# Editing a nanobody against Moraxella succinate dehydrogenase assembly factor 2

Target sequence: MSKEPTLHQRRIIYQARRGLKELDYYIDPYVKEHYLLADDDEQSAFERLLGYEDPDLLLFFLGQDSPDDEKVAHLIQKIKTLKYA

Starting nanobody, numbered sequentially: QVQLQESGGGVVGPGGSLRLACAFSGRLDSIYVSAWFRQTPGEERDFVAAINTRDGRISYGDFVEGRFTITRDNAKNTVNLQMNFLKPEDTADYYCAAFERVNPHTLRWYWGQGTQVTVSS

In silico complex, binder last:
């Protein structure tokens, strides 16, 4: 049913709350419904995604720039798709 | 400080067109992205379109599907959204936004008051 987060995953979920409304609109649905169910590779990519600065993340989500990290770039596209589903 | 004022909203039938305009005033030299968002009642704001002030790069939300065009007029300090082939699902408040990078860690957001677009059958 529900997946129990590890201490590390709880820390990541806390870090995912950026406090910037436009970023949280993209990130919150993913954290709430997808992060704990993702495989280790995707969870690792999400952790790296959270390492970018807020201005850069905004540009990624708005399609105004792309990260060098291909797995993070793919995850950005997945998260954007969840926003429109 | 930057101030934004939207105009051009209204009521149209399905398949119709509207042109929204956003006029910018104030200190504009640090704005690096201008954008349109929309919000329907009970829902979160959706990204519609953005234009980068540094390189002119344009991006659209997936639902736009080629129907909208964002343009920028630097001489008039306006950002416009041409909306064609409008559907009832496009009914929303449309907001102009501008983003200033204050430093590597901080954005400042400027929002307009919104303009209503209603597509009624």
């Amino acid at each position: 049913m529900s997946k129990e987060p590890t201490l590390h995953q709880r820390r990541i979920i806390y870090q995912a709350r950026r406090g910037l409304k436009e970023l949280d609109y993209y990130i919150d649905p993913y954290v709430k419904e997808h992060y704990l169910l993702a495989d280790d590779d995707e969870q690792s990519a999400f952790e790296r995604l959270l390492g970018y600065e807020d201005p850069d993340l905004l540009l990624f989500f708005l399609g105004q720039d792309s990260p060098d990290d291909e797995k993070v770039a793919h995850l950005i596209q997945k998260i954007k798709t969840l926003k429109y589903a | 400080q930057v101030q934004l004022q939207e105009s051009g909203g209204g009521v149209v039938g399905p398949g119709g067109s509207l042109r929204l305009a956003c006029a910018f005033s104030g200190r504009l030299d640090s704005i690096y992205v201008s954008a349109w968002f929309r919000q329907t009642p009970g829902e979160e704001r959706d990204f519609v379109a953005a234009i980068n002030t540094r390189d002119g790069r344009i991006s659209y939300g997936d639902f736009v599907e080629g129907r909208f065009t964002i343009t920028r007029d630097n001489a008039k300090n306006t950002v416009n959204l041409q909306m064609n082939f409008l559907k009832p699902e496009d009914t929303a408040d449309y907001y102009c936004a501008a983003f200033e990078r204050v430093n590597p860690h901080t954005l400042r957001w400027y929002w307009g008051q919104g303009t209503q677009v209603t597509v009624s059958s």

All structures and binding effects described here came from computational prediction, not measurement.

## I51→Q + R101→Q

In the binder, I51 of CDR2 grazed target Q64, while R101 of CDR3 lay against target P55 and formed a salt bridge with D56. Relative to the parent sequence, initially the starting design, this candidate was a poorer predicted binder. It had no reliable pose, though losing the charge pair may have contributed.

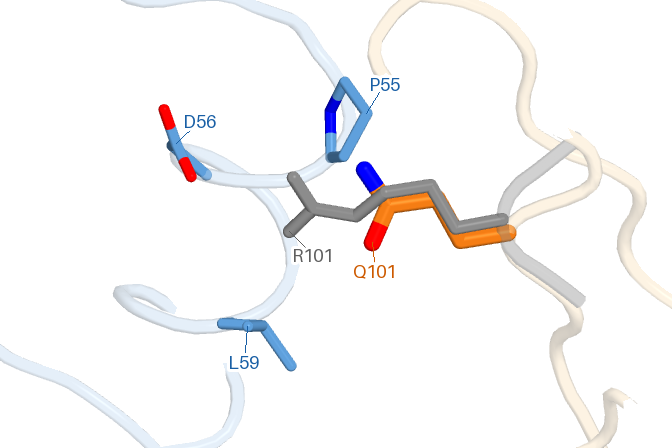
R101→Q beside target P55, D56 and L59, with the old side chain gray, the new one orange and target residues blue. These views use one predicted model apiece and draw its polar contacts as dashes; the description keeps to bonds found in a majority of the models.

## R57→F + L107→I

R57 in CDR2 hydrogen-bonded to target Q64, and L107 in CDR3 rested on target P55 and L58. With these edits introduced, predicted affinity held steady. F57 lost one hydrogen bond but kept the one from its backbone, while I107 preserved leucine's contacts, suggesting that both positions tolerated substitution.

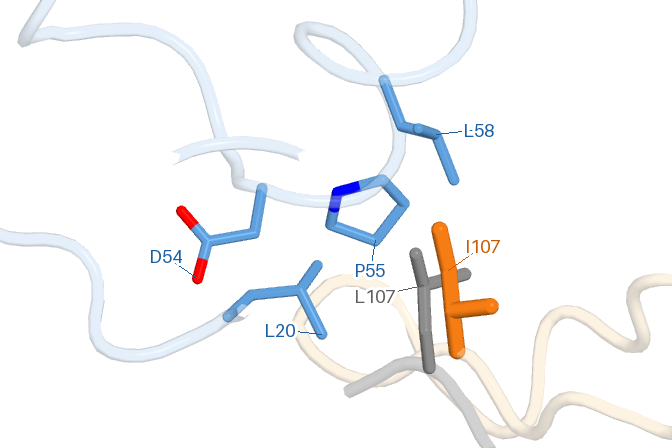
L107→I with target L20, D54, P55 and L58.

## R101→L + N103→R

R101 paired with target D56, and nearby N103 brushed target P55. This candidate seemed, in the model, to bind less strongly than the parent sequence. No dependable pose emerged, so a new arginine apparently could not replace the old one.

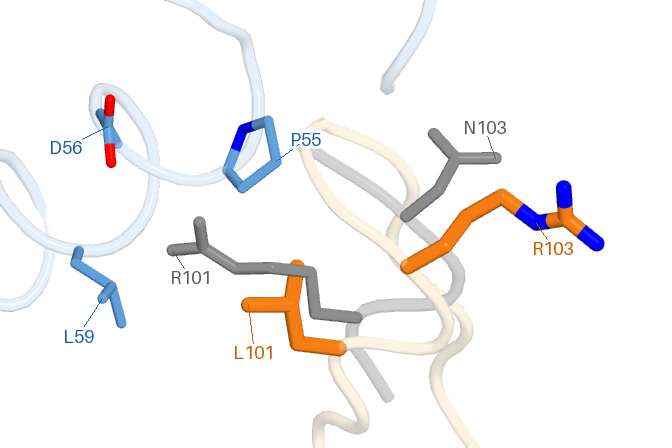
R101→L + N103→R near target P55, D56 and L59.

## I51→L + R101→A

I51 was marginal to the interface, whereas R101 engaged target P55 and D56. The edits weakened predicted binding and left the pose uncertain. Shortening R101 was the likelier cause, although neither edit was tried alone.

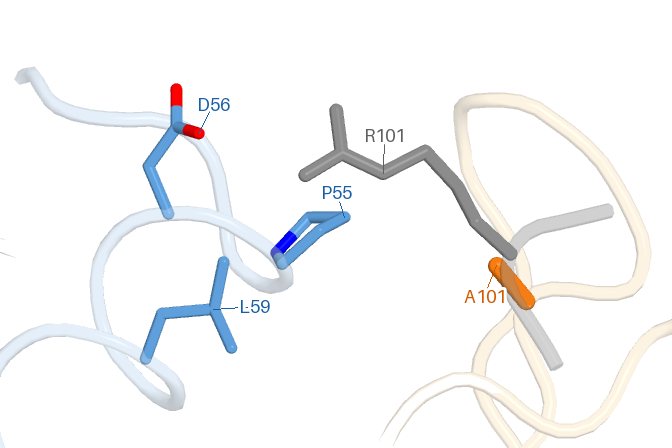
R101→A near target P55, D56 and L59.

## F99→I + H105→R

In CDR3, F99 leaned on target L58 and H105 hydrogen-bonded to target E53. The prediction for this pair was weaker binding. Without a trustworthy pose, the loss could not be traced to either residue.

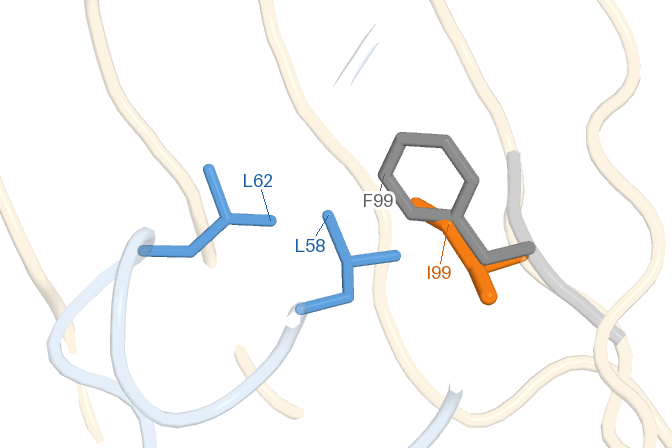
F99→I, overlaid on the earlier design's pose, with target L58 and L62.

## R57→K

R57 held target Q64 through packing and two hydrogen bonds. Incorporating lysine was not expected to alter affinity. K57 kept the backbone bond to Q64 and reached the backbone of target G63, perhaps an even trade.

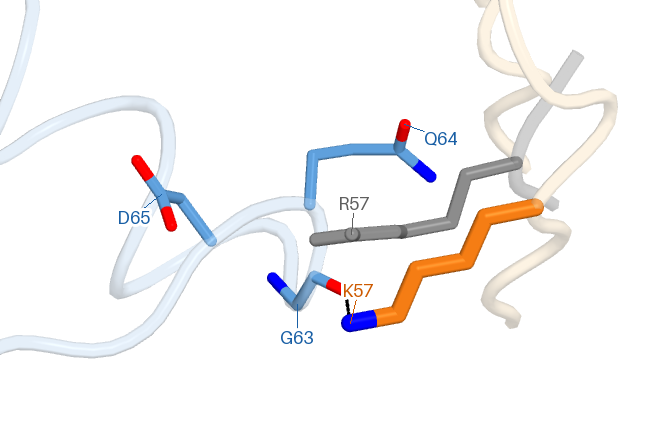
R57→K with target G63, Q64 and D65.

## F99→M + P104→K

F99 contacted target L58, and P104 skimmed target E53 and P55. These edits made the nanobody a poorer predicted binder than the parent sequence. The pose was unresolved; replacing two rings with flexible side chains may have loosened CDR3.

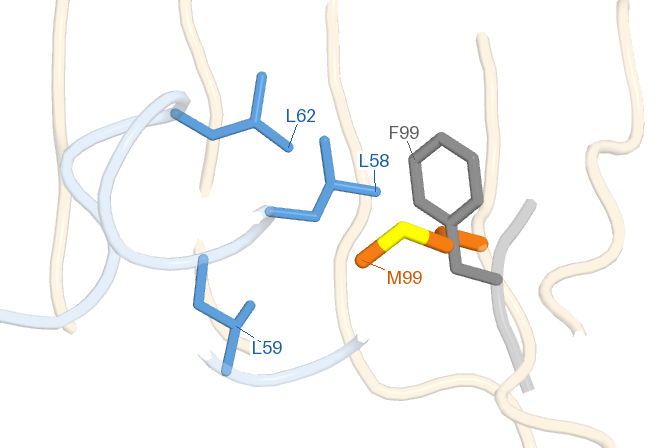
F99→M near target L58, L59 and L62.

## T106→S + W109→M

In CDR3, T106 lay at the fringe of target P55, while W109 covered target L20, E22 and L58. With both edits, predicted affinity rose, and this candidate became the parent sequence.

S106 stayed peripheral, and M109 retained L20 and E22 but released L58. Binder L107 gained target L20 and D54, and binder Y32 gained P55, while binder D62 left target Y84. The slimmer methionine may have let the loop settle closer, though its effect was not isolated.

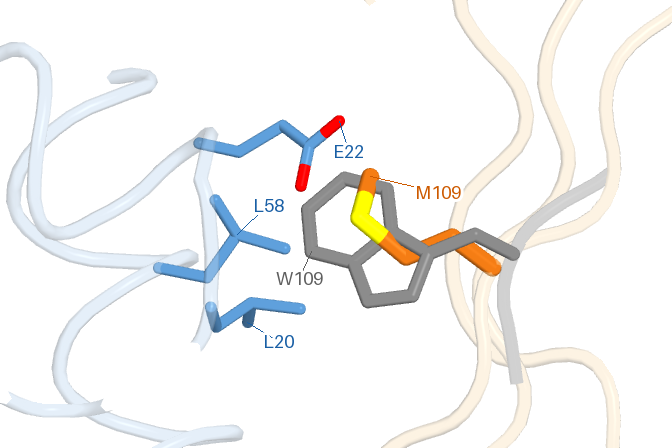
W109→M with target L20, E22 and L58.

## L107→F

L107 now sat among target L20, D54, P55 and L58. The phenylalanine variant appeared to bind less strongly in the model. The pose shifted, putting F107 against target D56, L59 and D65 and breaking binder A50's backbone bond to target Q64. The ring was probably too bulky for the original site.

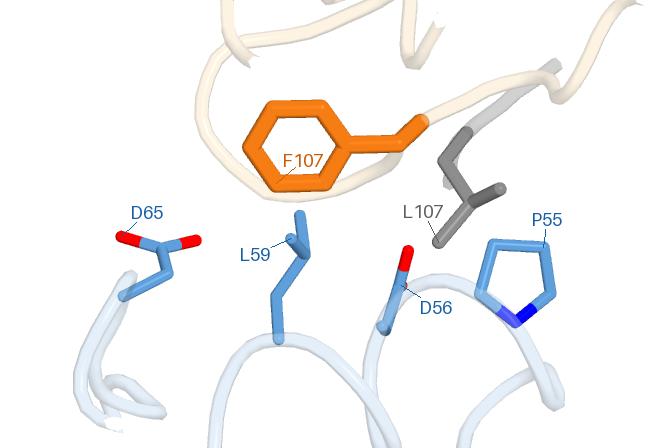
L107→F with target P55, D56, L59 and D65, the old binder overlaid on the new pose.

## I51→L + S59→Y

I51 made only glancing contact, but S59 in CDR2 hydrogen-bonded to target Q64 and the L62 backbone while nestling against G63. The pair greatly weakened predicted binding, leaving no credible pose. Tyrosine probably could not fit where serine's small hydroxyl side chain had, although I51→L may have contributed.

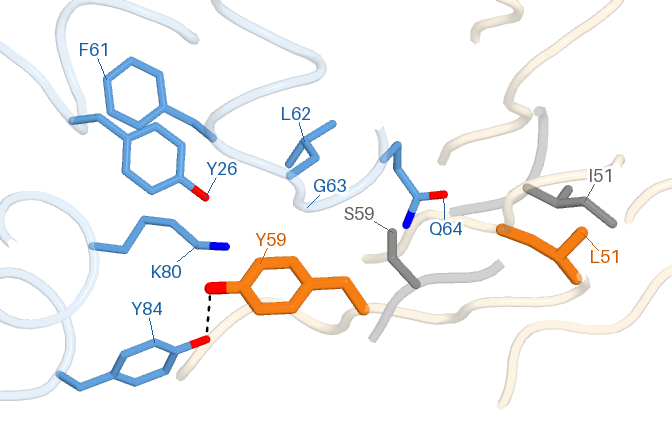
S59→Y + I51→L near target L62, G63, Q64 and surrounding residues.

## R57→K

R57 still bonded to target Q64, now in a binder carrying S106 and M109. This time the prediction was improved binding, and K57 entered the parent sequence. Lysine kept the backbone bond and packing with Q64 but lost the other hydrogen bond. These contacts did not explain the gain, which may have depended on the altered background.

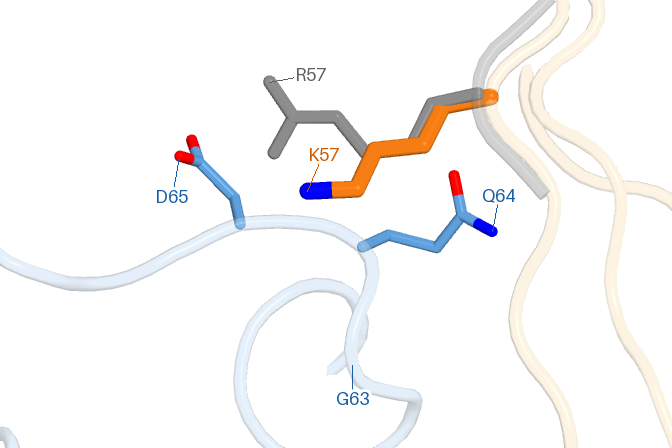
R57→K beside target G63, Q64 and D65.

## L107→S

L107 supplied nonpolar contact with target L20, P55 and L58. Incorporating serine was predicted to reduce affinity. S107 hydrogen-bonded to target D56 in a shifted pose, and binder Y32 lost its hold on P55. New polar bonds apparently could not substitute for aliphatic packing.

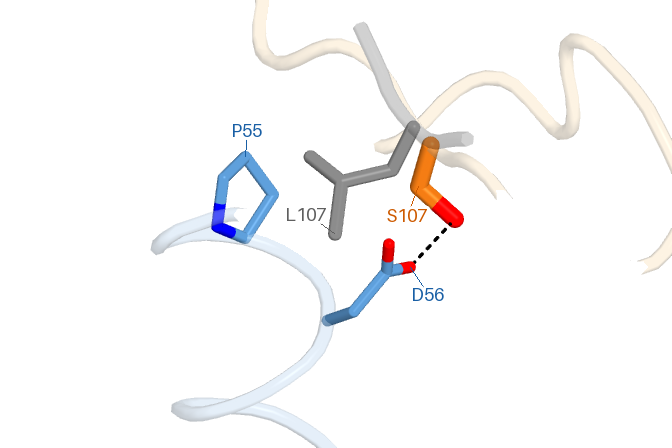
L107→S with target P55 and D56, the old binder overlaid on the new pose.

## P104→V

P104 only brushed target E53 and P55. Valine gave a predicted binder equivalent to the parent sequence, which was retained. V104 was equally peripheral, and a new salt bridge between binder D46 and target K83 brought no evident benefit.

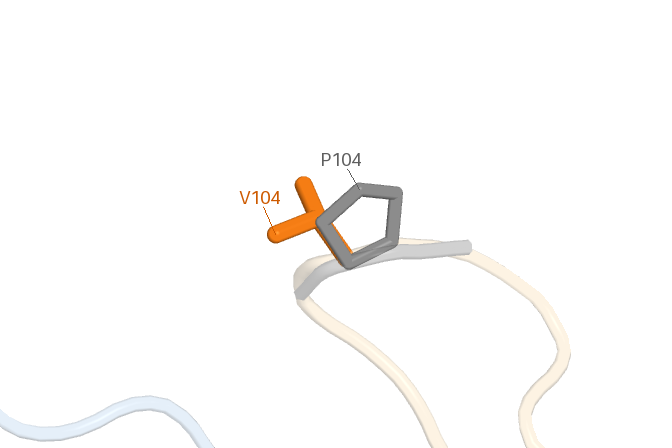
P104→V, with no target residue close enough to be drawn.

## R101→Y + P104→G

R101 contacted target P55 and D56, with P104 at the interface's edge. With these edits, computed affinity fell. Y101 kept P55 but lost the salt bridge, G104 made no consistent contact, and binder Y32 lost its bond to the P55 backbone. Either the missing charge or a floppier loop could have been responsible.

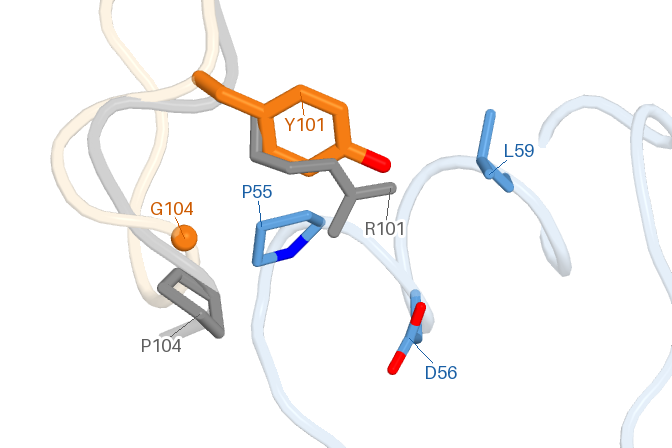
R101→Y + P104→G near target P55, D56 and L59.

## A50→V

A50 in CDR2 lay against target Q64 and bonded to it through the backbone. The valine variant seemed, by prediction, to bind far less strongly than the parent sequence. V50 added contact with target L62 but lost the hydrogen bond, suggesting that two extra methyl groups prevented a close approach.

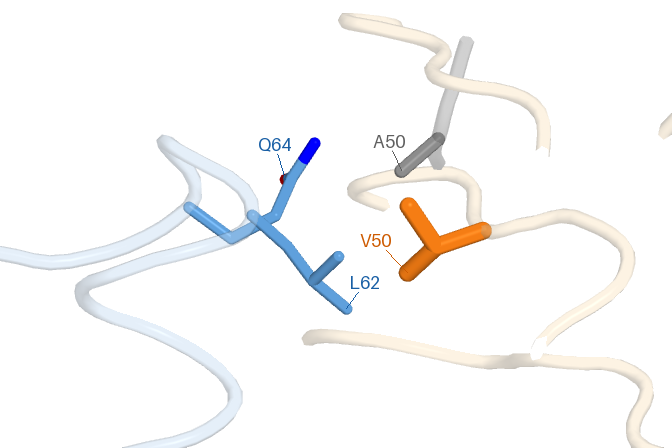
A50→V with target L62 and Q64.

## F99→Y + H105→R

F99 touched target L58, and H105 hydrogen-bonded to target E53. The edits weakened predicted binding. Y99 added target L62 and R105 formed a salt bridge with E53, but binder Y32 and R101 both lost P55. The larger side chains may have lifted the binder off that proline.

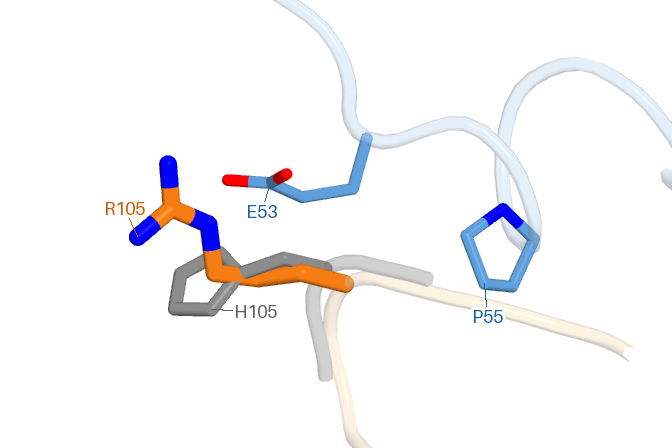
H105→R with target E53 and P55.

## F99→I + L107→V

F99 rested on target L58, and L107 on target L20, D54, P55 and L58. The prediction was improved binding, and both edits were kept.

I99 retained L58, while V107 kept only L20 and P55. Framework E44 gained a salt bridge with target K21, and R101 lost its bridge with D56. Two smaller aliphatic side chains may have eased the fit, though neither was tried alone. Since F99→I had fared worse alongside H105→R, its value probably depended on the surrounding edits.

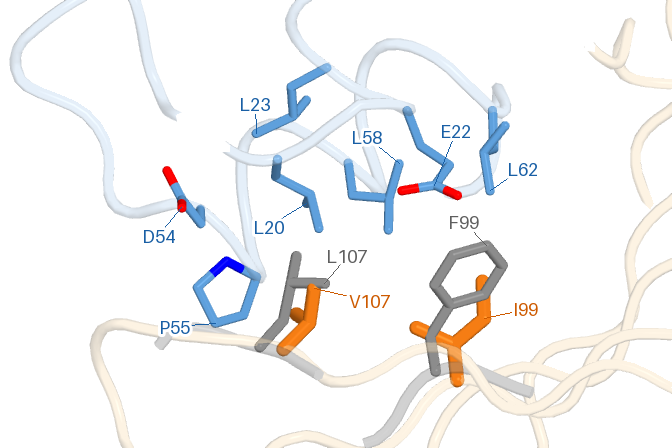
L107→V + F99→I with target L20, P55, L58 and neighboring residues.

## The best design

The best design carried R57→K + F99→I + T106→S + L107→V + W109→M. It had a confidently modelled interface and was predicted to bind far better than the starting nanobody.

Final sequence: QVQLQESGGGVVGPGGSLRLACAFSGRLDSIYVSAWFRQTPGEERDFVAAINTRDGKISYGDFVEGRFTITRDNAKNTVNLQMNFLKPEDTADYYCAAIERVNPHSVRMYWGQGTQVTVSS

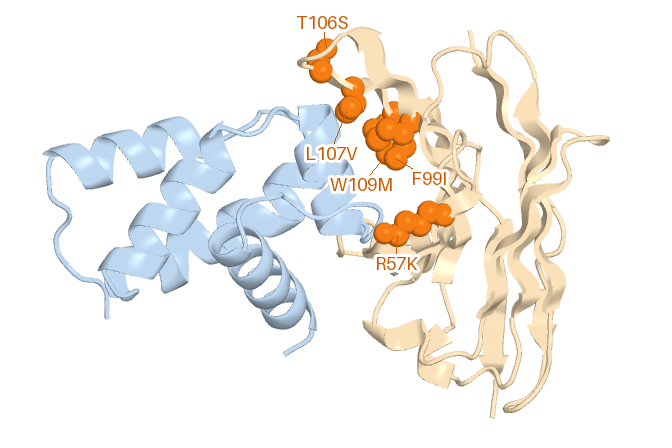
The final complex, with the target pale blue, the binder pale orange and side chains that differ from the start as orange spheres.

## What the target wants from a binder

At target L62, G63 and Q64, the predictions favored small CDR2 residues: alanine at binder position 50 and serine at 59, both making hydrogen bonds. The two largest losses involved enlarging these residues. Position 57 was more tolerant, probably because its persistent bond came from the backbone, and lysine served best.

Around target L20, E22, P55 and L58, the predictions favored moderate nonpolar side chains: I99, V107 and M109. Position 107 suited a branched aliphatic residue, whereas phenylalanine or serine displaced the binder. Y32 against target P55 was present in the improved designs and lost that contact in several poorer ones.

The predictions also favored keeping H105 at target E53 and R101 at P55. Every candidate replacing either fared worse, though always with a second edit, and R101's salt bridge was ultimately dispensable. Framework residues completed the interface: E44 met target K21 and Y25, D46 met Y25 and Y84, F47 met L62, and W111 met E22. Overall, the predictions favored close fit over added bulk or extra charge pairs.